Substitutions in a minibinder against Ectocarpus protein yippee-like

The target was protein yippee-like from Ectocarpus, or possibly one domain of it.

Target sequence: MPRVLTRFIEEPQVFACANCKTHLSTEGNIESKDFTTQNGRGFLINKLINVTNGPSADRSLRTGMHVCQDVYCVTCDTNVGWKYIKAFNQTERYKVGNFVLDAVKVINYHWESVD

Starting minibinder: QIPYEQIAHQLAFLAKTEEQKEAFKDMVEEAKSGKSAKEVLARLKEKYGNAITELFKDPRVKRIIESNLKLMAKLSEKELRALQNEITKLIEAQ

Computed backbone of the complex, before any changes:
């Protein structure tokens, strides 16, 4: 298993894991808010940090067959979404390399720096 | 700028026993005294041996703790005081 290193986001406004507050991303990384998960709203997002990737699996989605990897918070192992590895339908290839972040698994967290 | 609040939350989440909670509060105090990450870890293993050994059985937990020790070594005195306050607050709220 590759080593997992804790990283952080210097920006004060972050999407953090709702369970453990580990920094995962920012709003600026959102490509689309028009995605859904089994739990509700999802964000198509181009960057996540502090996650581990599960195995690739084929998924039959409404938009066609994809290969995806679930992604988990490095600290608490909560499933926070998935990564698109492959899209078999040409119109869906824009998703590849991006993630869906499950909105109920994160909080919009504001941290404060000290002088 | 290093987000000391993430450090506090991650450490407070990982501490399960009362001894581990005390060790993590002491960890921040040791870092405030100017010790390196290696020195702080050595001190904690000496003082809290079994509590630290139990945490380190999980390689992911070990990596998170070691990474945060390195980050703490880069924090200013103001940031370390803020970290100490935050981790104490989080631990005591559990």
């Amino acid at each position: 298993m590759p080593r997992v290193l804790t990283r952080f986001i210097e920006e004060p406004q972050v999407f953090a894991c709702a369970n453990c507050k580990t920094h995962l991303s920012t709003e600026g990384n959102i490509e689309s808010k028009d995605f859904t998960t089994q739990n509700g709203r999802g964000f198509l997002i181009n960057k996540l940090i502090n996650v581990t990737n599960g195995p690739s699996a084929d998924r039959s989605l409404r938009t066609g067959m994809h290969v995806c990897q679930d992604v988990y918070c490095v600290t608490c192992d909560t499933n926070v979404g998935w990564k698109y590895i492959k899209a078999f339908n040409q119109t869906e290839r824009y998703k590849v390399g991006n993630f869906v972040l499950d909105a109920v698994k994160v909080i919009n967290y504001h941290w404060e720096s000290v002088d | 700028q290093i987000p000391y609040e993430q450090i506090a939350h991650q450490l407070a989440f990982l501490a399960k026993t009362e001894e581990q909670k005390e060790a993590f509060k002491d960890m921040v105090e040791e870092a405030k005294s100017g010790k390196s990450a290696k020195e702080v870890l050595a001190r904690l293993k000496e003082k809290y041996g079994n509590a630290i050994t139990e945490l380190f059985k999980d390689p992911r937990v070990k990596r998170i703790i070691e990474s945060n020790l390195k980050l703490m070594a880069k924090l200013s005195e103001k940031e370390l005081r803020a970290l100490q306050n935050e981790i104490t607050k989080l631990i005591e709220a559990q």

All structures and binding outcomes described here were computed by a model, and none was measured.

Mutant 1. F13→Y + R60→Q + L71→R was made on the starting design. The binder's F13, in helix 1, lay against target C20 and C76; in helix 5, R60 formed a salt bridge with target D77 and L71 grazed target F8. Predicted affinity fell, and the model could not place the mutant reliably. Losing the salt bridge or adding polarity at either hydrophobic position could have been responsible, but the effects could not be separated.

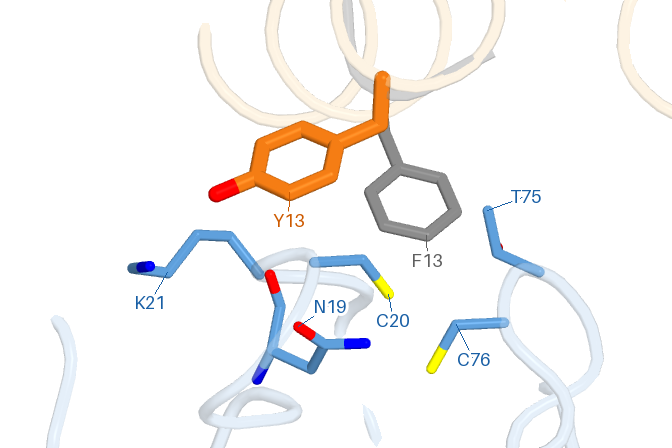
F13→Y, overlaid on the earlier pose near target C20, T75 and C76, with the old side chain gray, the new one orange and target residues blue. Dashes in these pictures mark polar contacts in a single prediction; a bond that most other predictions lack is treated as absent in the text.

Mutant 2. Q6→H changed a helix 1 glutamine that hydrogen-bonded to the backbone of target R7 and H23 and rested against H23. By the model, this mutant was less likely to bind than the starting design, which remained the running best. Its position on the target was uncertain. A rigid imidazole probably could not reproduce the backbone bonds made by a flexible amide.

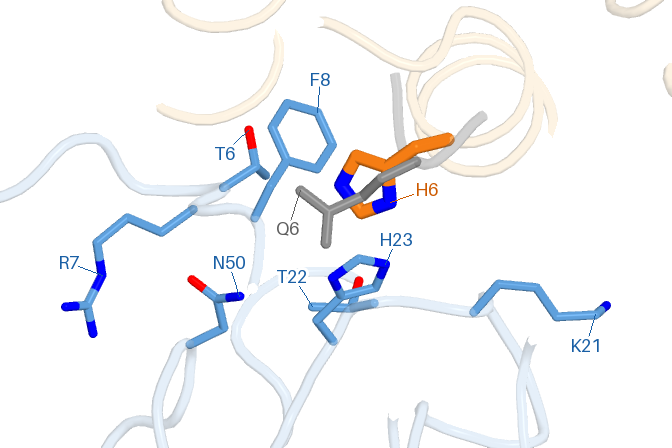
Q6→H among target R7, F8, T22 and H23.

Mutant 3. M27→A shortened a helix 2 residue that had no consistent contact with the target. Predicted affinity rose, and this became the running best. A27 made no consistent contact either, but elsewhere the binder's L14 took up contact with target T75, I64 lost it, and R60 came against target V74. The smaller side chain may have let the helices settle differently, although the contacts do not establish why the design improved.

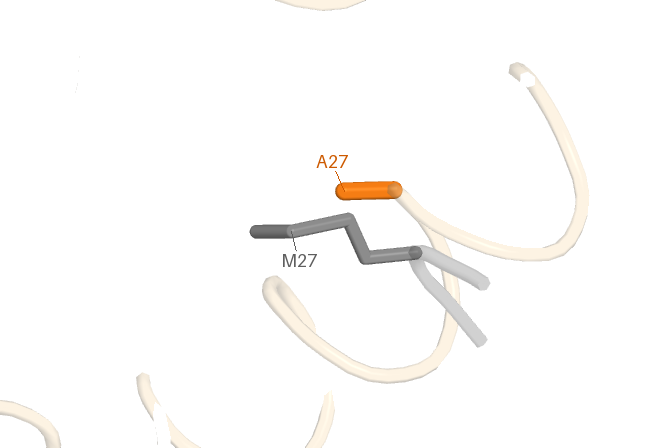
M27→A, with no target residue near enough to be drawn.

Mutant 4. S67→Q, made on the M27→A design, replaced a helix 5 serine that hydrogen-bonded to the backbone of target T6. Predicted affinity fell sharply, with no dependable binding mode. Glutamine can also form hydrogen bonds, but it may have been too long for a position so close to the target's main chain.

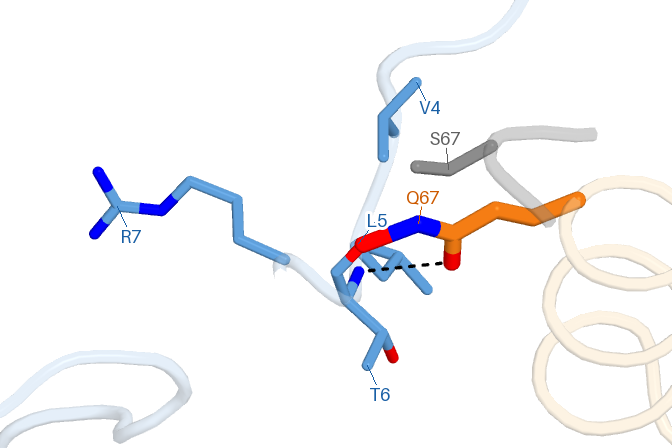
S67→Q beside target L5, T6 and R7.

Mutant 5. E79→D shortened a helix 6 glutamate that leaned on target V114. The model rated the mutant much less likely to bind and left its placement unresolved. Since the charge was unchanged, reach may have mattered: aspartate has one less methylene to offer a valine and holds its carboxylate closer to the helix.

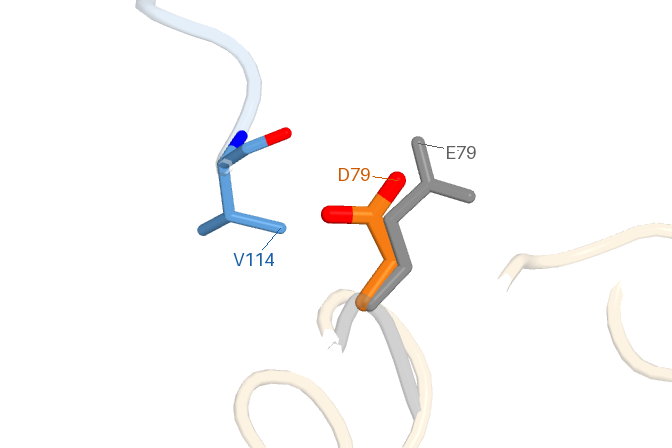
E79→D near target V114, superimposed on the earlier pose.

Mutant 6. P3→N altered the loop just before helix 1, where the proline nestled against target F8, H23 and W111. The result was a large fall in predicted affinity and no trustworthy pose. In this background, giving up proline's nonpolar ring and backbone restraint apparently cost more than an amide could return.

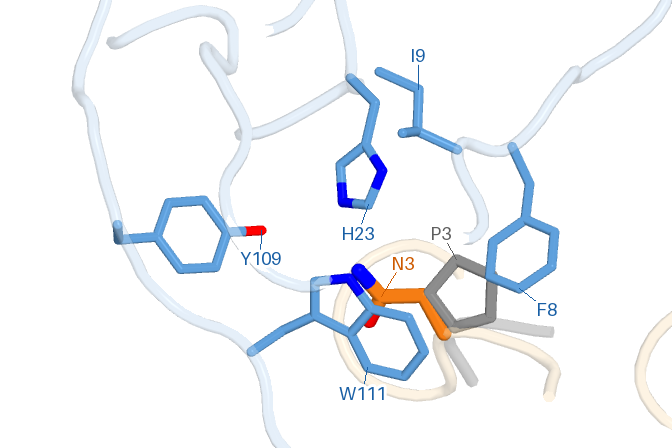
P3→N near target F8, I9, H23 and W111.

Mutant 7. Y4→Q removed an aromatic ring at the start of helix 1 that had lain against target V114. Binding became far less likely, by the model, and the complex was poorly defined. A narrow, flexible glutamine presumably made a poor substitute for the broad face of tyrosine against this part of the target's tail.

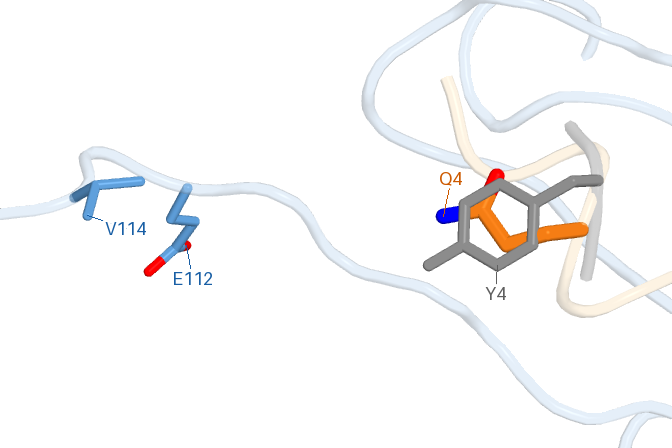
Y4→Q beside target E112 and V114.

Mutant 8. E5→Y + Q6→L + N68→G changed both helix 1 and helix 5. In the running best, E5 touched and hydrogen-bonded to target Y109, Q6 bonded to the backbone of target R7 and H23, and N68 only brushed target T6. Predicted affinity fell steeply, and no clear pose emerged. Leucine's side chain cannot make the bonds of Q6, which was consistent with mutant 2, but a bulky tyrosine or a helix-loosening glycine could equally have contributed.

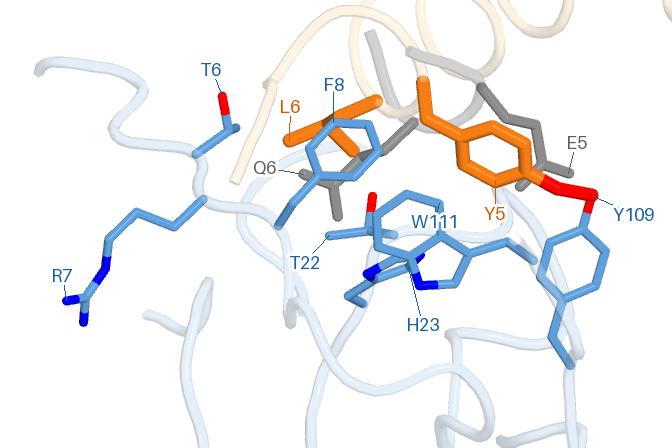
Q6→L and E5→Y, with target R7, F8, H23, Y109 and W111.

Mutant 9. H9→L replaced the helix 1 histidine that sat against target K21. The model made this mutant much less likely to bind and could not settle where it would sit. Leucine suits a helix and could in principle contact the lysine's hydrocarbon stem, so the loss suggested that histidine's flat shape or polarity mattered.

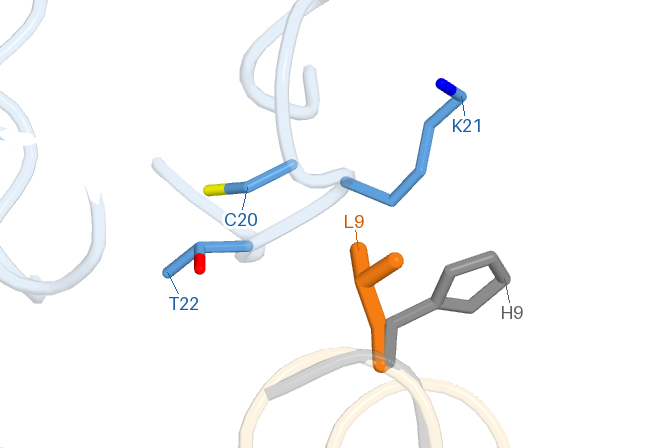
H9→L, laid onto the earlier pose by target C20, K21 and T22.

Mutant 10. I2→L + L71→F + E79→Y involved I2 in the N-terminal loop and L71 in helix 5, both touching target F8, and E79 in helix 6, touching target V114. Predicted affinity dropped far below that of the running best. With no reliable complex to inspect, the cause stayed open. The added rings may have crowded the interface, or leucine may have fitted F8 less well than isoleucine.

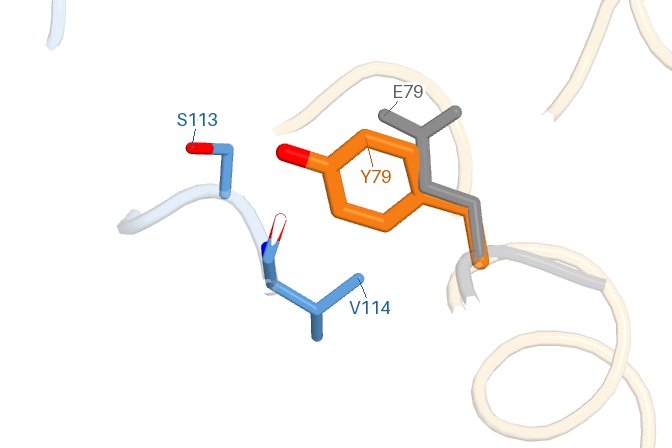
E79→Y, placed on the earlier pose next to target S113 and V114.

Mutant 11. P3→N + R60→K + S67→Q replaced the proline against target F8, H23 and W111, the arginine that touched target V74 and paired with D77, and the serine bonded to the backbone of target T6. This combination was far less likely to bind, by the model, and had no well-defined pose. P3→N and S67→Q had each been costly alone, so little could be learned about whether lysine can stand in for R60.

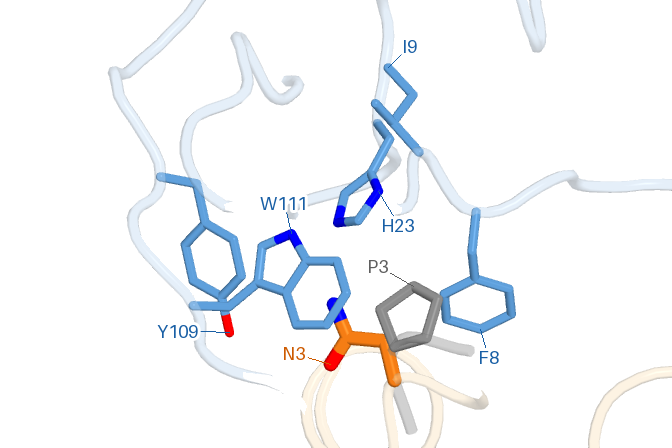
P3→N, shown with target F8, H23, Y109 and W111.

Mutant 12. H9→M put a flexible, nonpolar chain in place of the helix 1 histidine next to target K21. Predicted affinity fell heavily, and the binder's placement was again uncertain. Methionine adapts its shape more readily than leucine, so the similar result strengthened the inference that this position needed more than hydrophobic bulk.

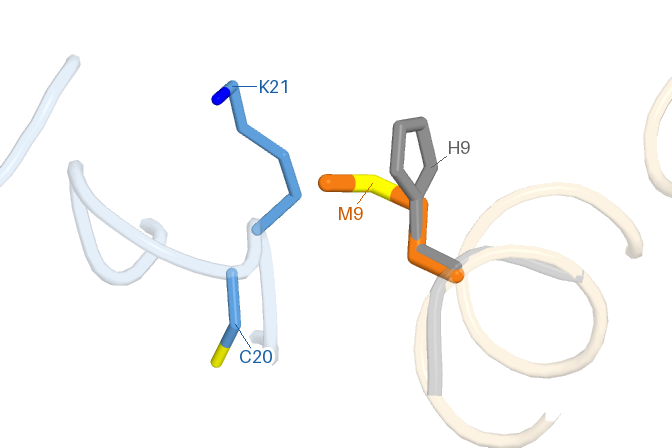
H9→M beside target C20 and K21, overlaid on the earlier pose.

Mutant 13. F13→L exchanged the helix 1 ring that covered target C20, T75 and C76 for a smaller aliphatic group. By the model, the chance of binding dropped greatly, and no convincing pose was found. Leucine kept the position hydrophobic but probably could not span both cysteine-bearing loops as phenylalanine had.

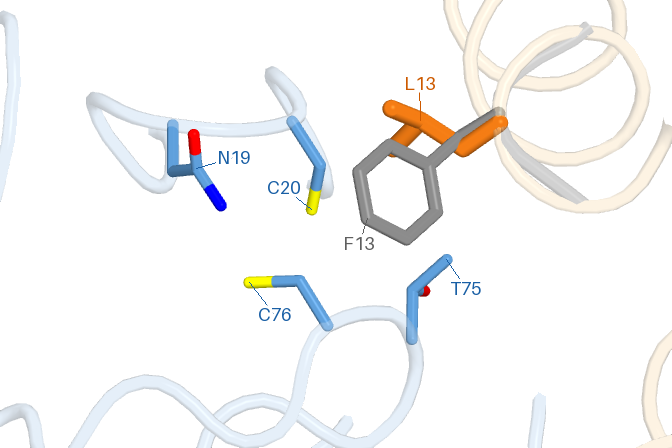
F13→L, superimposed on the earlier pose at target C20, T75 and C76.

Mutant 14. N68→D introduced a negative charge, with almost no change in size, at a helix 5 residue that only skimmed target T6. There was a large fall in predicted affinity, with the binding mode unresolved. So slight a contact did not explain it. A carboxylate may be costly to shield from water there, or may have disturbed the binder's own helix.

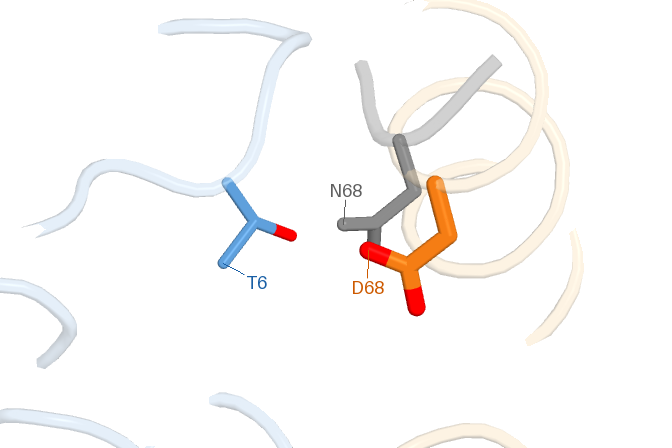
N68→D near target T6.

Mutant 15. P3→N + E5→A + S67→T replaced the loop proline against target F8, H23 and W111, the helix 1 glutamate bonded to target Y109, and the helix 5 serine bonded to the backbone of target T6. Predicted affinity rose sharply, making this the running best. N3 kept contact with F8 and W111 and added hydrogen bonds to H23 and the backbone of target I9. A5 lay against W111, while T67 rested on T6 without serine's backbone bond. Elsewhere, the binder's Y4 met W111, Q6 reached F8 and hydrogen-bonded to target N50, and I2 left F8.

Because P3→N alone had been so costly on the same background, the gain appeared to depend on E5→A, S67→T or both. Alanine may have let the start of helix 1 settle against W111, positioning N3 for its bonds, while threonine added nonpolar surface without glutamine's length. Neither was tested alone, and the asparagine's own contribution remained unknown.

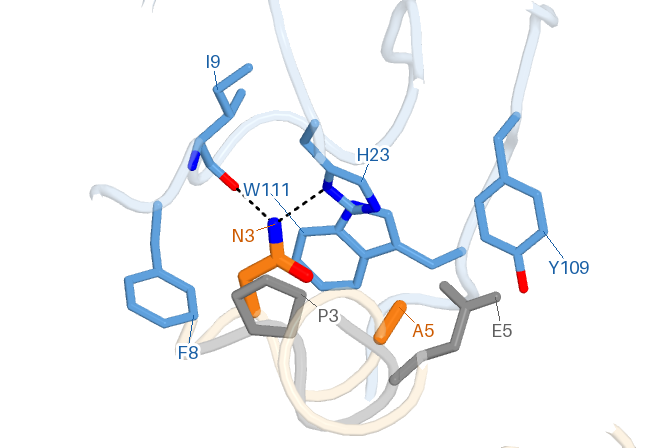
P3→N and E5→A, with target F8, I9, H23, Y109 and W111.

Mutant 16. N3→D + Y4→F + R63→Y was made on mutant 15. There, N3 bonded to target H23 and the I9 backbone, Y4 lay against target W111 and E112 and bonded to the E112 backbone, and R63 in helix 5 touched target L5. The model judged binding far less likely and gave no reliable pose. Aspartate lacks asparagine's side-chain hydrogen-bond donor and phenylalanine lacks tyrosine's hydroxyl, so lost polar contacts were a plausible cause, though the ring at 63 could also have interfered.

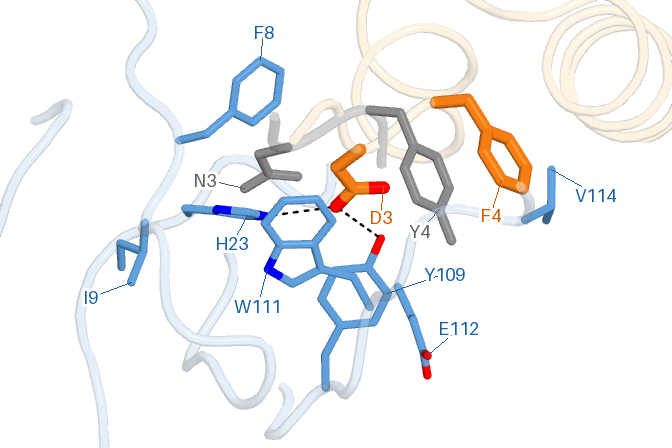
N3→D and Y4→F among target I9, H23, W111 and E112.

Mutant 17. F13→R + R63→H + E79→Q changed the binder's contacts with target C20, T75 and C76, with L5, and with V114, respectively. Predicted affinity fell a long way, and the complex could not be modelled with confidence. A charged arginine seemed ill suited to the cysteine patch, in keeping with the other losses when F13 was replaced, but its effect was not isolated.

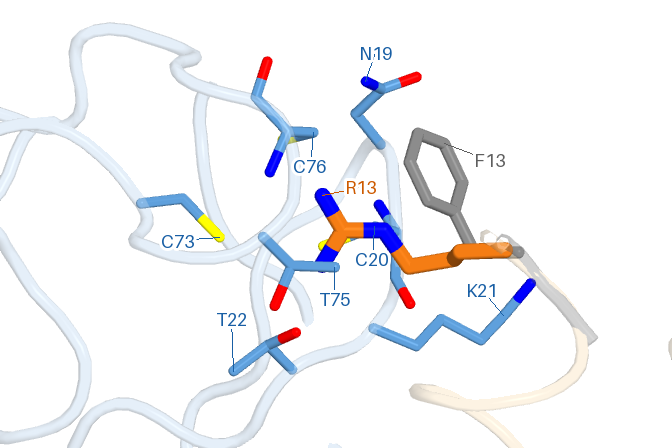
F13→R, laid onto the earlier pose near target C20, K21, T75 and C76.

The best design overall was mutant 15, which carried P3→N + E5→A + M27→A + S67→T. Its predicted affinity was far above that of the starting design, and its interface was modelled with confidence.

Final minibinder: QINYAQIAHQLAFLAKTEEQKEAFKDAVEEAKSGKSAKEVLARLKEKYGNAITELFKDPRVKRIIETNLKLMAKLSEKELRALQNEITKLIEAQ

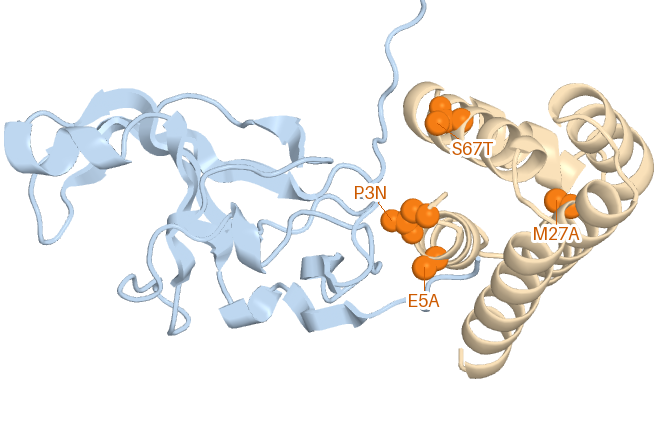
The whole final complex, with the target pale blue, the binder pale orange and the side chains that differ from the start as orange spheres.

For this target, the predictions favored a binder whose helix 1 and preceding loop combined nonpolar contact with well-placed hydrogen bonds. Glutamine at binder position 6 reached the backbone of target R7 and H23, histidine at 9 bonded to H23 and the K21 backbone, and phenylalanine at 13 covered C20, T75 and C76. Tyrosine at 4 lay along W111 and E112. Single substitutions supported each of these choices. Q10 and L14 also met target T75, but were never varied.

Asparagine at 3, against target F8, I9, H23 and W111, was favored only together with alanine at 5 and a compact threonine at 67, beside target T6. Away from the interface, alanine was preferred to methionine at 27. The model also preferred neutral asparagine to aspartate at 68, and the longer glutamate to aspartate at 79, by target V114. R60 paired with target D77, while R63 and L71 touched L5 and F8, although these were only changed in combinations.

The predictions argued against a ring at 6, aliphatic replacements at 9 or 13, glutamine at 4 or 67, and asparagine at 3 without its accompanying substitutions. Even conservative exchanges often lowered predicted affinity greatly, suggesting that this target asks for the right side-chain length and shape as well as the right chemistry.